Side-chain replacements in a minibinder against methylthioribose kinase

The target was methylthioribose kinase from Metalysinibacillus jejuensis.

Target sequence: MIQQFIELGQGYGDVYELIALVDTNKHRFHQAFIFTAKTDDGKPVASLAVAFKPVGESKFMPIYLCREGIPYDEEKLAQRIVVFTEAIQAIERNPVTVELKHSSVFKELALYYQHVVGILRMNNYLPNL

Starting binder sequence: QTLEEIPRIFQLVNEILSEELDKDSFKATFEGDDIDVKVKRKGNKITIDINYEGEPFEQEIEVERISKNEIKITITFNIGGEIYTDEIILRENN

Co-folded model of the target and the binder:
């Protein structure tokens, strides 16, 4: 099973595109993620993602990722995070929050997210596909 | 000075292992170059030794459930004798 990270977000509608994918493909829903990290200049950010089971016999596990850089404040969640969480709960699931501390090795957050999902799969921590 | 390639190599190796969980050694190719990989599993630890063009790199992954809803992942990298440690907290919402 090959991870295929697909970046959404060419504007403000990226979260609603992700939600539409969930609504349309809820039978293939695998896992929803809220990645939290800090940018190079120390700003807390969140990135929203959903992994789907492959279509049919495909070897690709698509993981759709919203554009990075949603400002993150745990005490005052951005509306995009709230709307995403509610949409996942509407299909009787819950997002997994993944808090990434500082990394001296991984400078690009998208690559780090991909690395982390690989670790979760390697340890059988994600639901079976 | 292989700084930008090393994370991509670690990610590639982890993706291969996520498909073939029982492998303890394999060869791969990164941008035309050979990679030799050896894997040791002991308890909740996975140690991944990578040789990329004669240069050794190591990643050690430890996964620990610390509560009903929380998992801690510790990654220790050894890159040319320099040790780096990353910590990831996964929280499941019930």
């Amino acid at each position: 099973m090959i991870q295929q990270f697909i970046e959404l977000g060419q504007g403000y509608g990226d979260v609603y595109e992700l939600i539409a994918l969930v609504d349309t493909n809820k039978h293939r829903f695998h896992q929803a993620f809220i990645f939290t990290a800090k940018t190079d200049d120390g700003k807390p950010v969140a990135s929203l993602a959903v992994a789907f089971k492959p279509v049919g016999e495909s070897k690709f596990m698509p993981i759709y990722l919203c554009r990075e850089g949603i400002p993150y404040d745990e005490e005052k969640l951005a509306q995009r995070i709230v709307v995403f969480t509610e949409a996942i709960q509407a299909i009787e699931r819950n997002p997994v929050t993944v808090e990434l501390k500082h990394s001296s090795v991984f400078k690009e957050l998208a690559l780090y997210y991909q690395h982390v999902v690989g670790i979760l799969r390697m340890n059988n921590y994600l639901p079976n596909l | 000075q292989t700084l930008e390639e090393i994370p991509r190599i670690f990610q590639l190796v982890n993706e291969i292992l996520s498909e073939e969980l029982d492998k303890d050694s394999f060869k791969a190719t990164f941008e035309g170059d050979d990679i030799d990989v050896k894997v040791k599993r002991k308890g909740n630890k996975i140690t991944i030794d990578i040789n990329y063009e004669g240069e050794p790199f190591e990643q050690e992954i430890e996964v620990e459930r610390i509560s009903k809803n929380e998992i801690k992942i510790t990654i220790t990298f050894n890159i040319g004798g320099e040790i780096y440690t990353d910590e990831i907290i996964l929280r499941e919402n019930n």

All structures and binding effects described here were computed predictions, not measurements.

1. The first round tried E15->L in the binder's first helix, where the glutamate touched target I2 and Q3 and hydrogen-bonded to the Q3 backbone. The predicted call was reduced binding, and the starting design remained the incumbent. Leucine found no steady partner, and binder Q11 and N14 also lost contacts. Its side chain cannot form hydrogen bonds, so the helix probably lost a polar anchor.

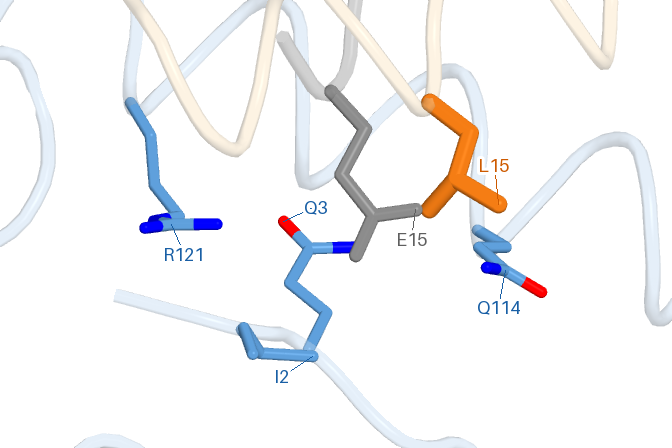
E15->L near target I2, Q3, Q114 and R121, with the old side chain gray, the new one orange and the target residues blue. The close-ups each come from a single predicted structure, whose polar contacts are dashed; a bond that most other predictions lack is treated as absent in the text.

2. I73->M changed a residue in the binder's fifth strand that rested against target I119. With the incumbent as the baseline, the replacement lowered predicted affinity and was dropped. Methionine reached target N123 and Y125 instead, while binder S18 lost its hydrogen bond to target R121. The shorter, branched isoleucine may simply have fitted I119 better than a long, flexible chain.

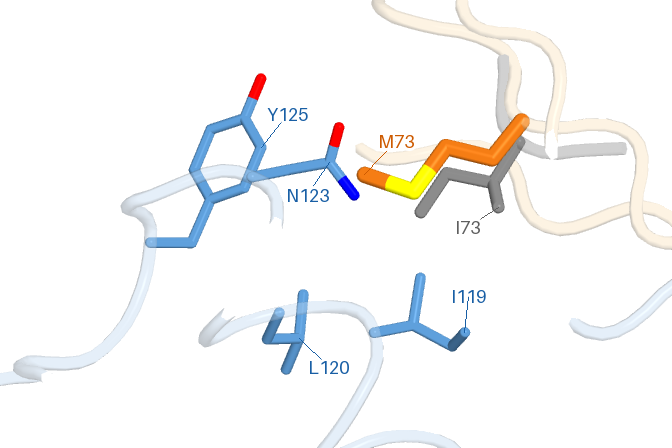
I73->M with target I119, L120, N123 and Y125.

3. Also in the fifth strand, I71->L altered a side chain that lay against target Y125. After this replacement, the binder was expected to bind tighter, and it became the incumbent. Leucine met the same tyrosine, so the contacts did not explain the gain. Its different branching may have suited the aromatic ring.

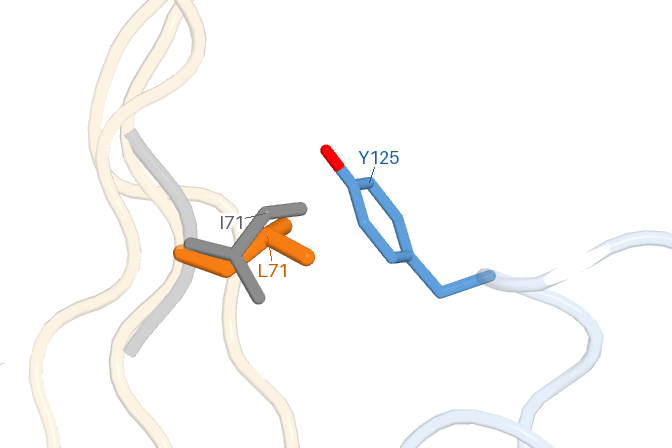
I71->L beside target Y125.

4. F10->S replaced a ring on the binder's first helix that touched target V105. Set against the incumbent, the variant was a weaker binder in the model and was discarded. Serine only grazed target H115, and binder R8 and I79 lost touch with target L111 and V105, respectively. A small polar group probably could not replace the nonpolar bulk around V105.

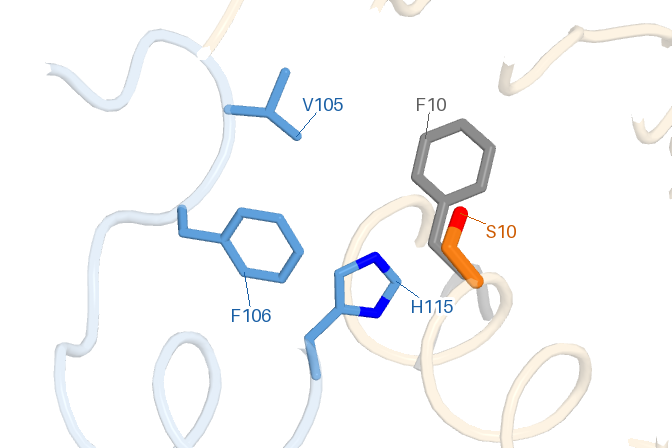
F10->S with target V105, F106 and H115.

5. E15->F returned to the binder glutamate, which in the incumbent touched target Q3 and hydrogen-bonded to its backbone. The prediction was greatly reduced binding, so glutamate stayed. Phenylalanine lay against target M1, I2 and Q3, but the hydrogen bond was gone, as was that between binder E19 and the target M1 backbone. Broader contact apparently did not compensate for these polar links.

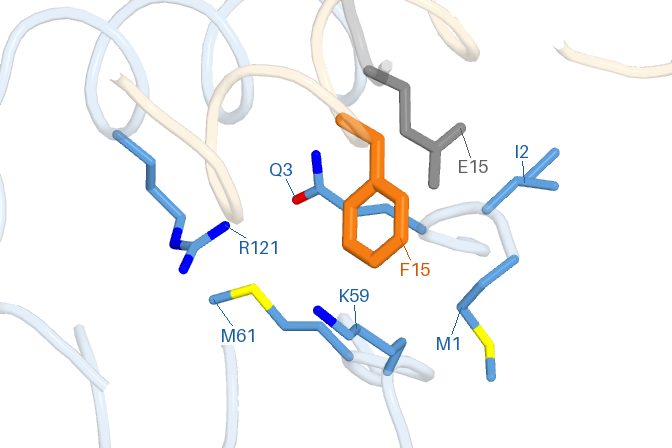
E15->F among target M1, I2, Q3, K59, M61 and R121.

6. S18->A removed a hydroxyl from the first helix, where the serine contacted target R121 and M122. Relative to the incumbent, it raised predicted affinity and was carried forward with L71. Alanine touched R121 alone, so no added contact accounted for the improvement. Alanine favors helices and is easier to bury than serine, and either property could have helped.

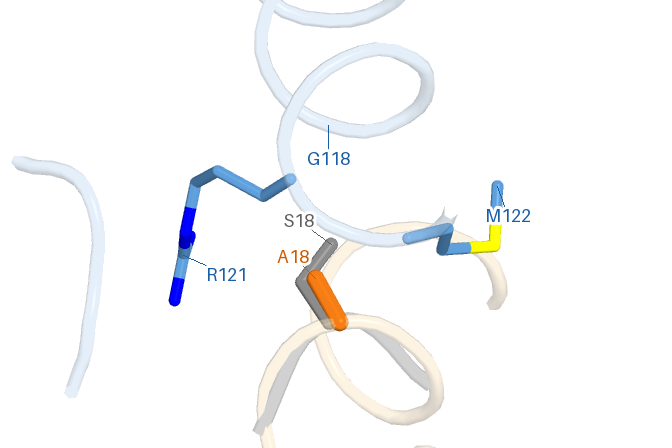
S18->A near target G118, R121 and M122.

7. P7->E changed a proline early in the first helix that sat against target V105 and F106. Afterward, the binder was predicted to bind far more loosely, and proline was retained. Glutamate kept both neighbors and added a hydrogen bond to the target K107 backbone, but binder Q11 lost target H115 and binder I88 lost target Y112. Placing a charge against a hydrophobic patch probably cost more than the new bond returned.

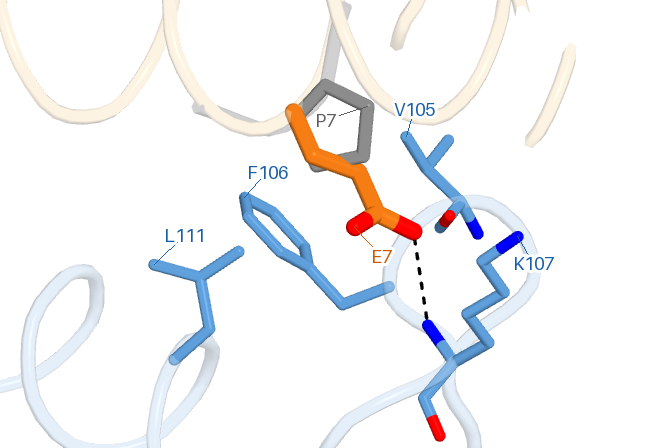
P7->E with target V105, F106, K107 and L111.

8. V63->I enlarged a residue in the binder's fourth strand that met target N123 and Y125. The variant was modelled as roughly equivalent to the incumbent and was not adopted. Isoleucine had the same partners, and binder I48 gained contact with target M122. The site seemed to have room for an extra carbon without rewarding it.

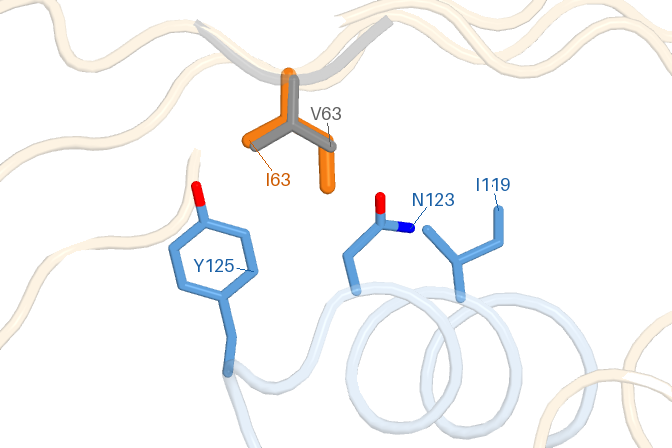
V63->I beside target I119, N123 and Y125.

9. V63->E put a charge in place of that same valine next to target N123 and Y125. The computed verdict was reduced binding, leaving the incumbent unchanged. Glutamate lost Y125 and scarcely reached N123. Together with the isoleucine result, this suggested that the position needed a nonpolar surface against the tyrosine.

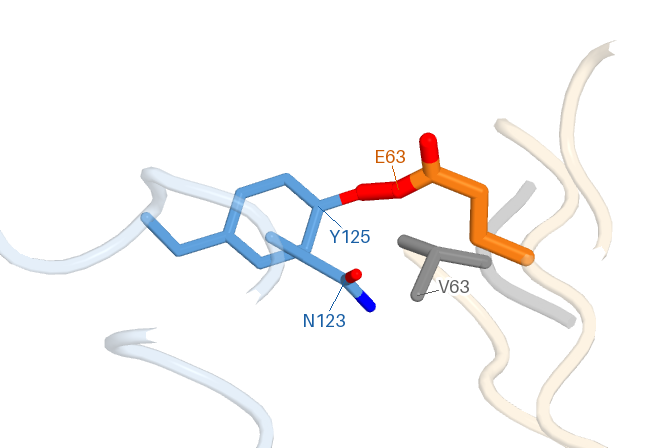
V63->E beside target N123 and Y125.

10. F77->L replaced a fifth-strand ring that contacted target V105 and F106. Taking the incumbent as the reference, predicted affinity fell, and the replacement was dropped. Leucine held V105 but lost F106, and binder Q11 traded its contacts with target L111 and H115 for a hydrogen bond to target Q114. Although hydrophobic, leucine probably lacked the reach and flat face needed to cover this patch.

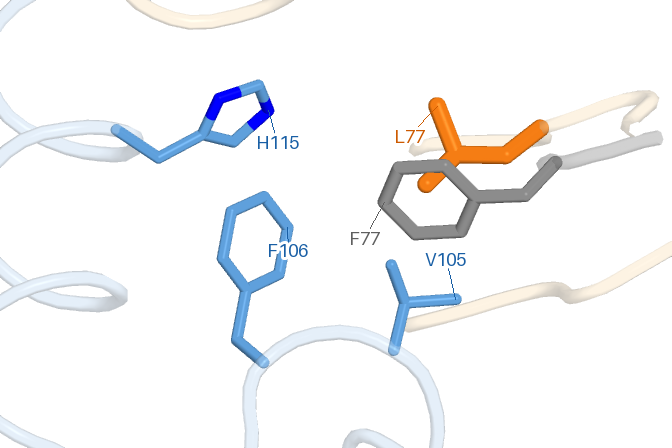
F77->L with target V105, F106 and H115.

11. I89->K fell in the binder's sixth strand, at a residue whose backbone hydrogen-bonded to that of target E99. With lysine there, the binder was expected to bind much as before, and isoleucine stayed. The backbone bond persisted, and gains elsewhere included a salt bridge from binder R91 to target E74. Pairing through the main chain plausibly explained why such a different side chain was tolerated.

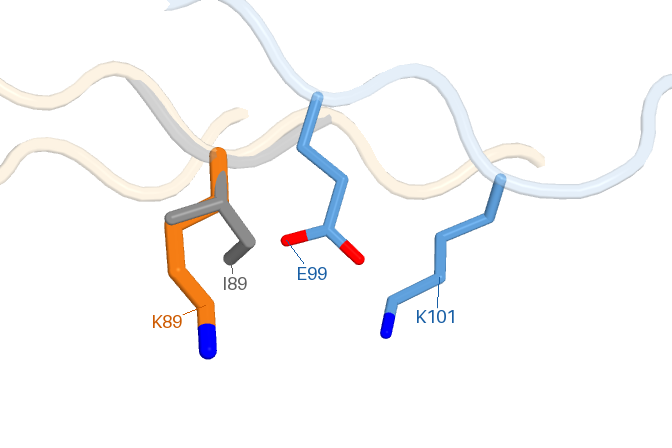
I89->K near target E99 and K101.

12. I75->L shifted the branch point of a fifth-strand side chain resting on target I119. Compared with the incumbent, the variant was a far weaker binder by prediction and was rejected. Leucine still touched I119, but binder I73 no longer did, and binder E15 lost its hold on target Q3. The altered shape may have disturbed how neighboring residues seated, even though size and hydrophobicity were preserved.

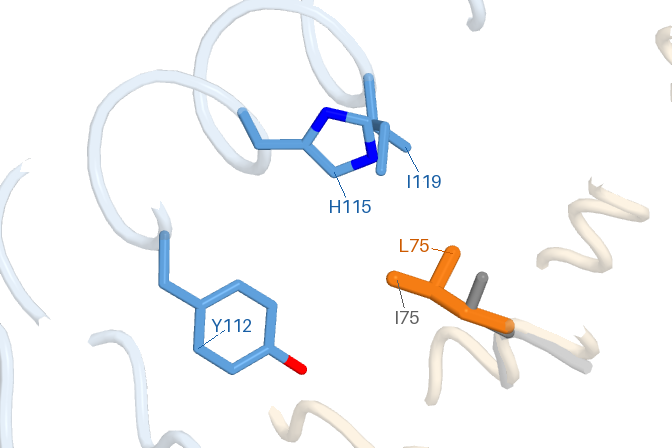
I75->L with target Y112, H115 and I119.

13. Q59->M replaced a fourth-strand glutamine that hydrogen-bonded to target H115. The predicted result was a large loss of binding, so glutamine was kept. Methionine touched the histidine without the bond, and binder I88 and L90 lost target Y112 and V98, respectively. H115 probably needed a polar partner here, a role that a nonpolar chain of similar length could not fill.

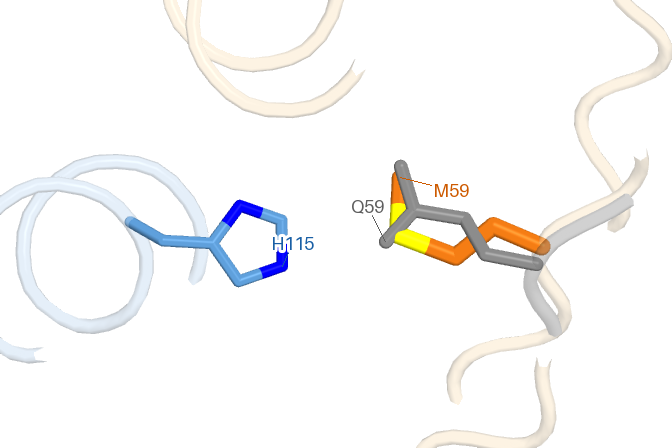
Q59->M beside target H115.

14. I46->L changed a residue in the binder's third strand that only brushed target N123. Against the incumbent baseline, it lowered computed affinity and was set aside. Leucine reached target M122, and the binder's sixth strand gained contacts with target H102 and K101. These additions did not explain the decline, though isoleucine's greater preference for strands may have mattered to the binder's own fold.

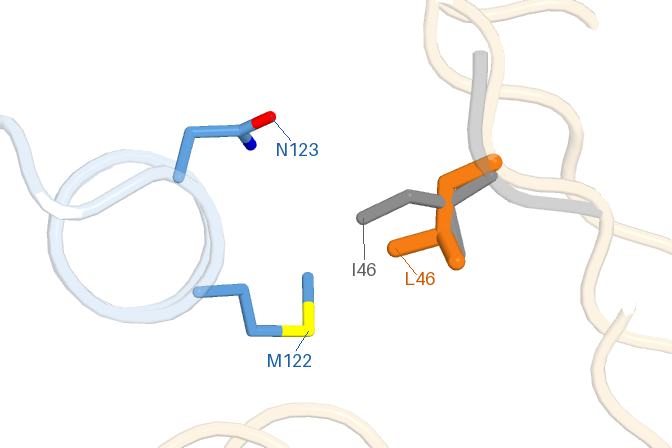
I46->L near target M122 and N123.

15. A18->Q lengthened the first-helix alanine that touched target R121. After the change, the binder was expected to bind more loosely, and alanine remained. Glutamine contacted target G118 and R121 and hydrogen-bonded to the arginine. However, binder Q11 lost target L111 and H115, and binder E15 lost its bond to the target Q3 backbone. The larger side chain may have nudged the helix out of place.

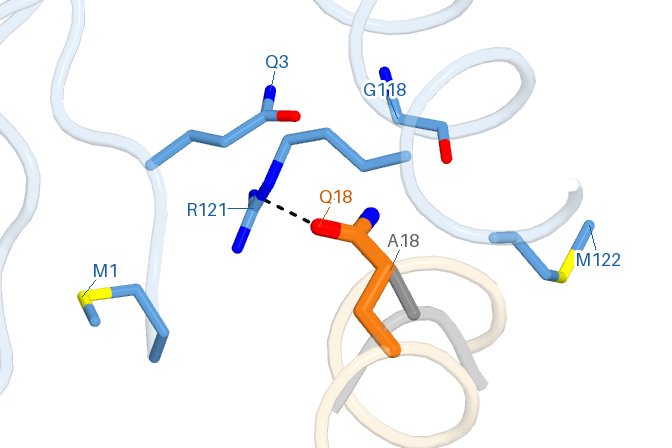
A18->Q among target M1, Q3, G118, R121 and M122.

16. E19->D shortened a first-helix acid that touched target M1, hydrogen-bonded to its backbone and formed a salt bridge with target R121. Set against the incumbent, this variant was a stronger predicted binder and took its place. Aspartate preserved all those interactions. Binder N14 gained target G118 and binder F77 gained target H115, although binder L90 lost target V96. A shorter chain may have drawn the helix closer, or given up less flexibility to make the same bonds.

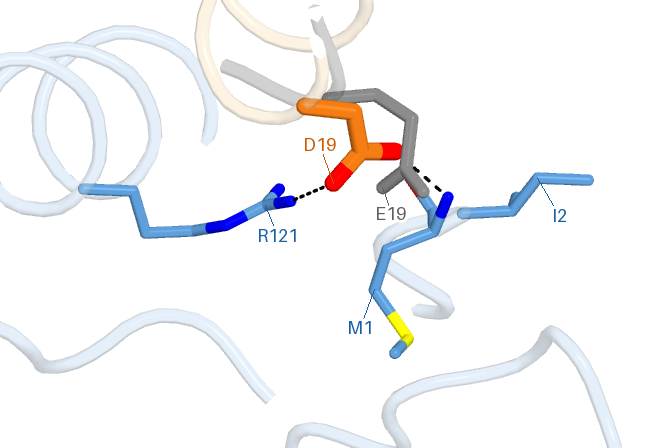
E19->D with target M1, I2 and R121.

17. E15->W placed a large ring where the binder glutamate touched target I2 and Q3 and bonded to the Q3 backbone. The prediction called for sharply reduced binding, and the incumbent stood. Tryptophan contacted target Q3 and Q114 without that hydrogen bond. Leucine and phenylalanine had lost it too, which supported the inference that this polar link mattered more than bulk.

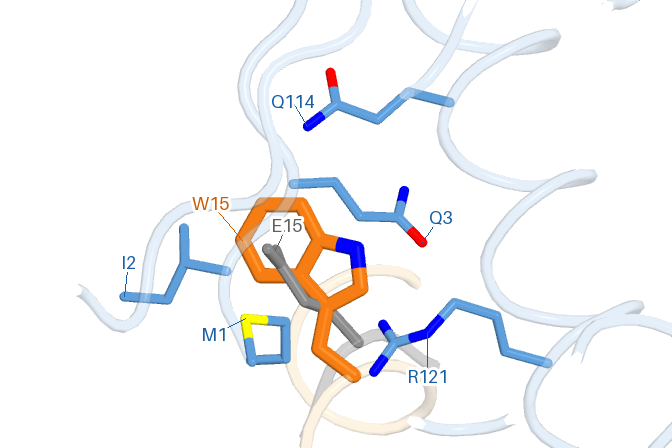
E15->W among target M1, I2, Q3, Q114 and R121.

18. D86->T altered a sixth-strand aspartate that touched and hydrogen-bonded to target S103 and Y112. Predicted affinity stayed near the incumbent's baseline, and the replacement was not kept. Threonine retained the S103 bond, touched Y112 without bonding and reached target F106, while binder F10 and I79 lost target V105. New nonpolar contact may have roughly offset the losses.

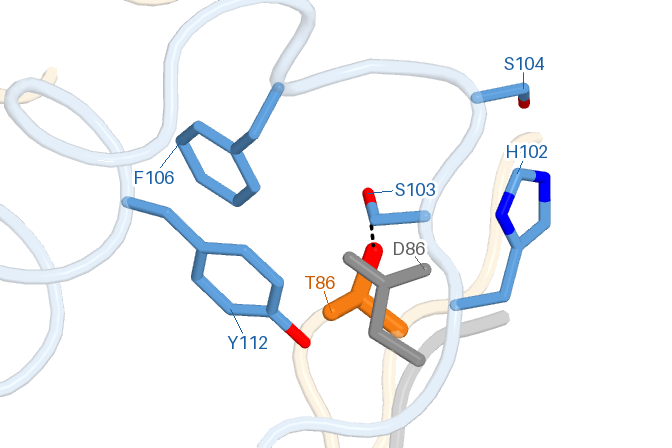
D86->T with target H102, S103, S104, F106 and Y112.

The best design overall carried I71->L + S18->A + E19->D. It was predicted to bind far better than the starting design, and its interface was modelled with confidence.

Final binder sequence: QTLEEIPRIFQLVNEILADELDKDSFKATFEGDDIDVKVKRKGNKITIDINYEGEPFEQEIEVERISKNELKITITFNIGGEIYTDEIILRENN

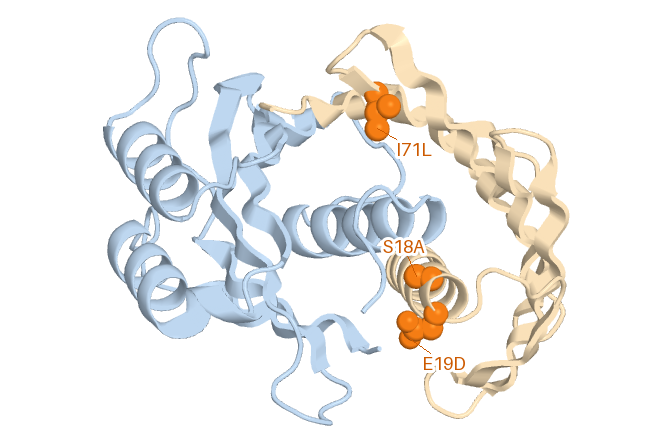
The whole final complex, with the target pale blue, the binder pale orange and the side chains that differ from the start as orange spheres.

Along the binder's first helix, the predictions favored polar anchors with little added bulk. These were glutamate at 15 for the target Q3 backbone and aspartate at 19 for target M1 and R121, with a small alanine at 18 between them. On the sheet, they favored glutamine at binder position 59 as a hydrogen-bonding partner for target H115.

The target's nonpolar surfaces were best served, in the models, by closely fitted hydrophobic side chains. Binder P7, F10 and F77 covered the patch at target V105 and F106, isoleucines at binder 73 and 75 met target I119, and leucine at binder 71, with valine or isoleucine at 63, met target Y125. The backbones of binder E87, I89 and R91 paired with target K101, E99 and T97, and this strand tolerated lysine at 89 or threonine at 86.

The predictions argued against acids at binder 7 and 63, hydrophobic replacements at 15 and 59, smaller residues in place of the rings at 10 and 77, and longer chains at 18 and 73. They also gave no grounds for treating isoleucine and leucine as interchangeable, since leucine helped predicted binding at 71, hurt it at 46 and hurt it greatly at 75. Overall, they favored small adjustments that preserved the existing anchors over replacements that gained a local contact while loosening others.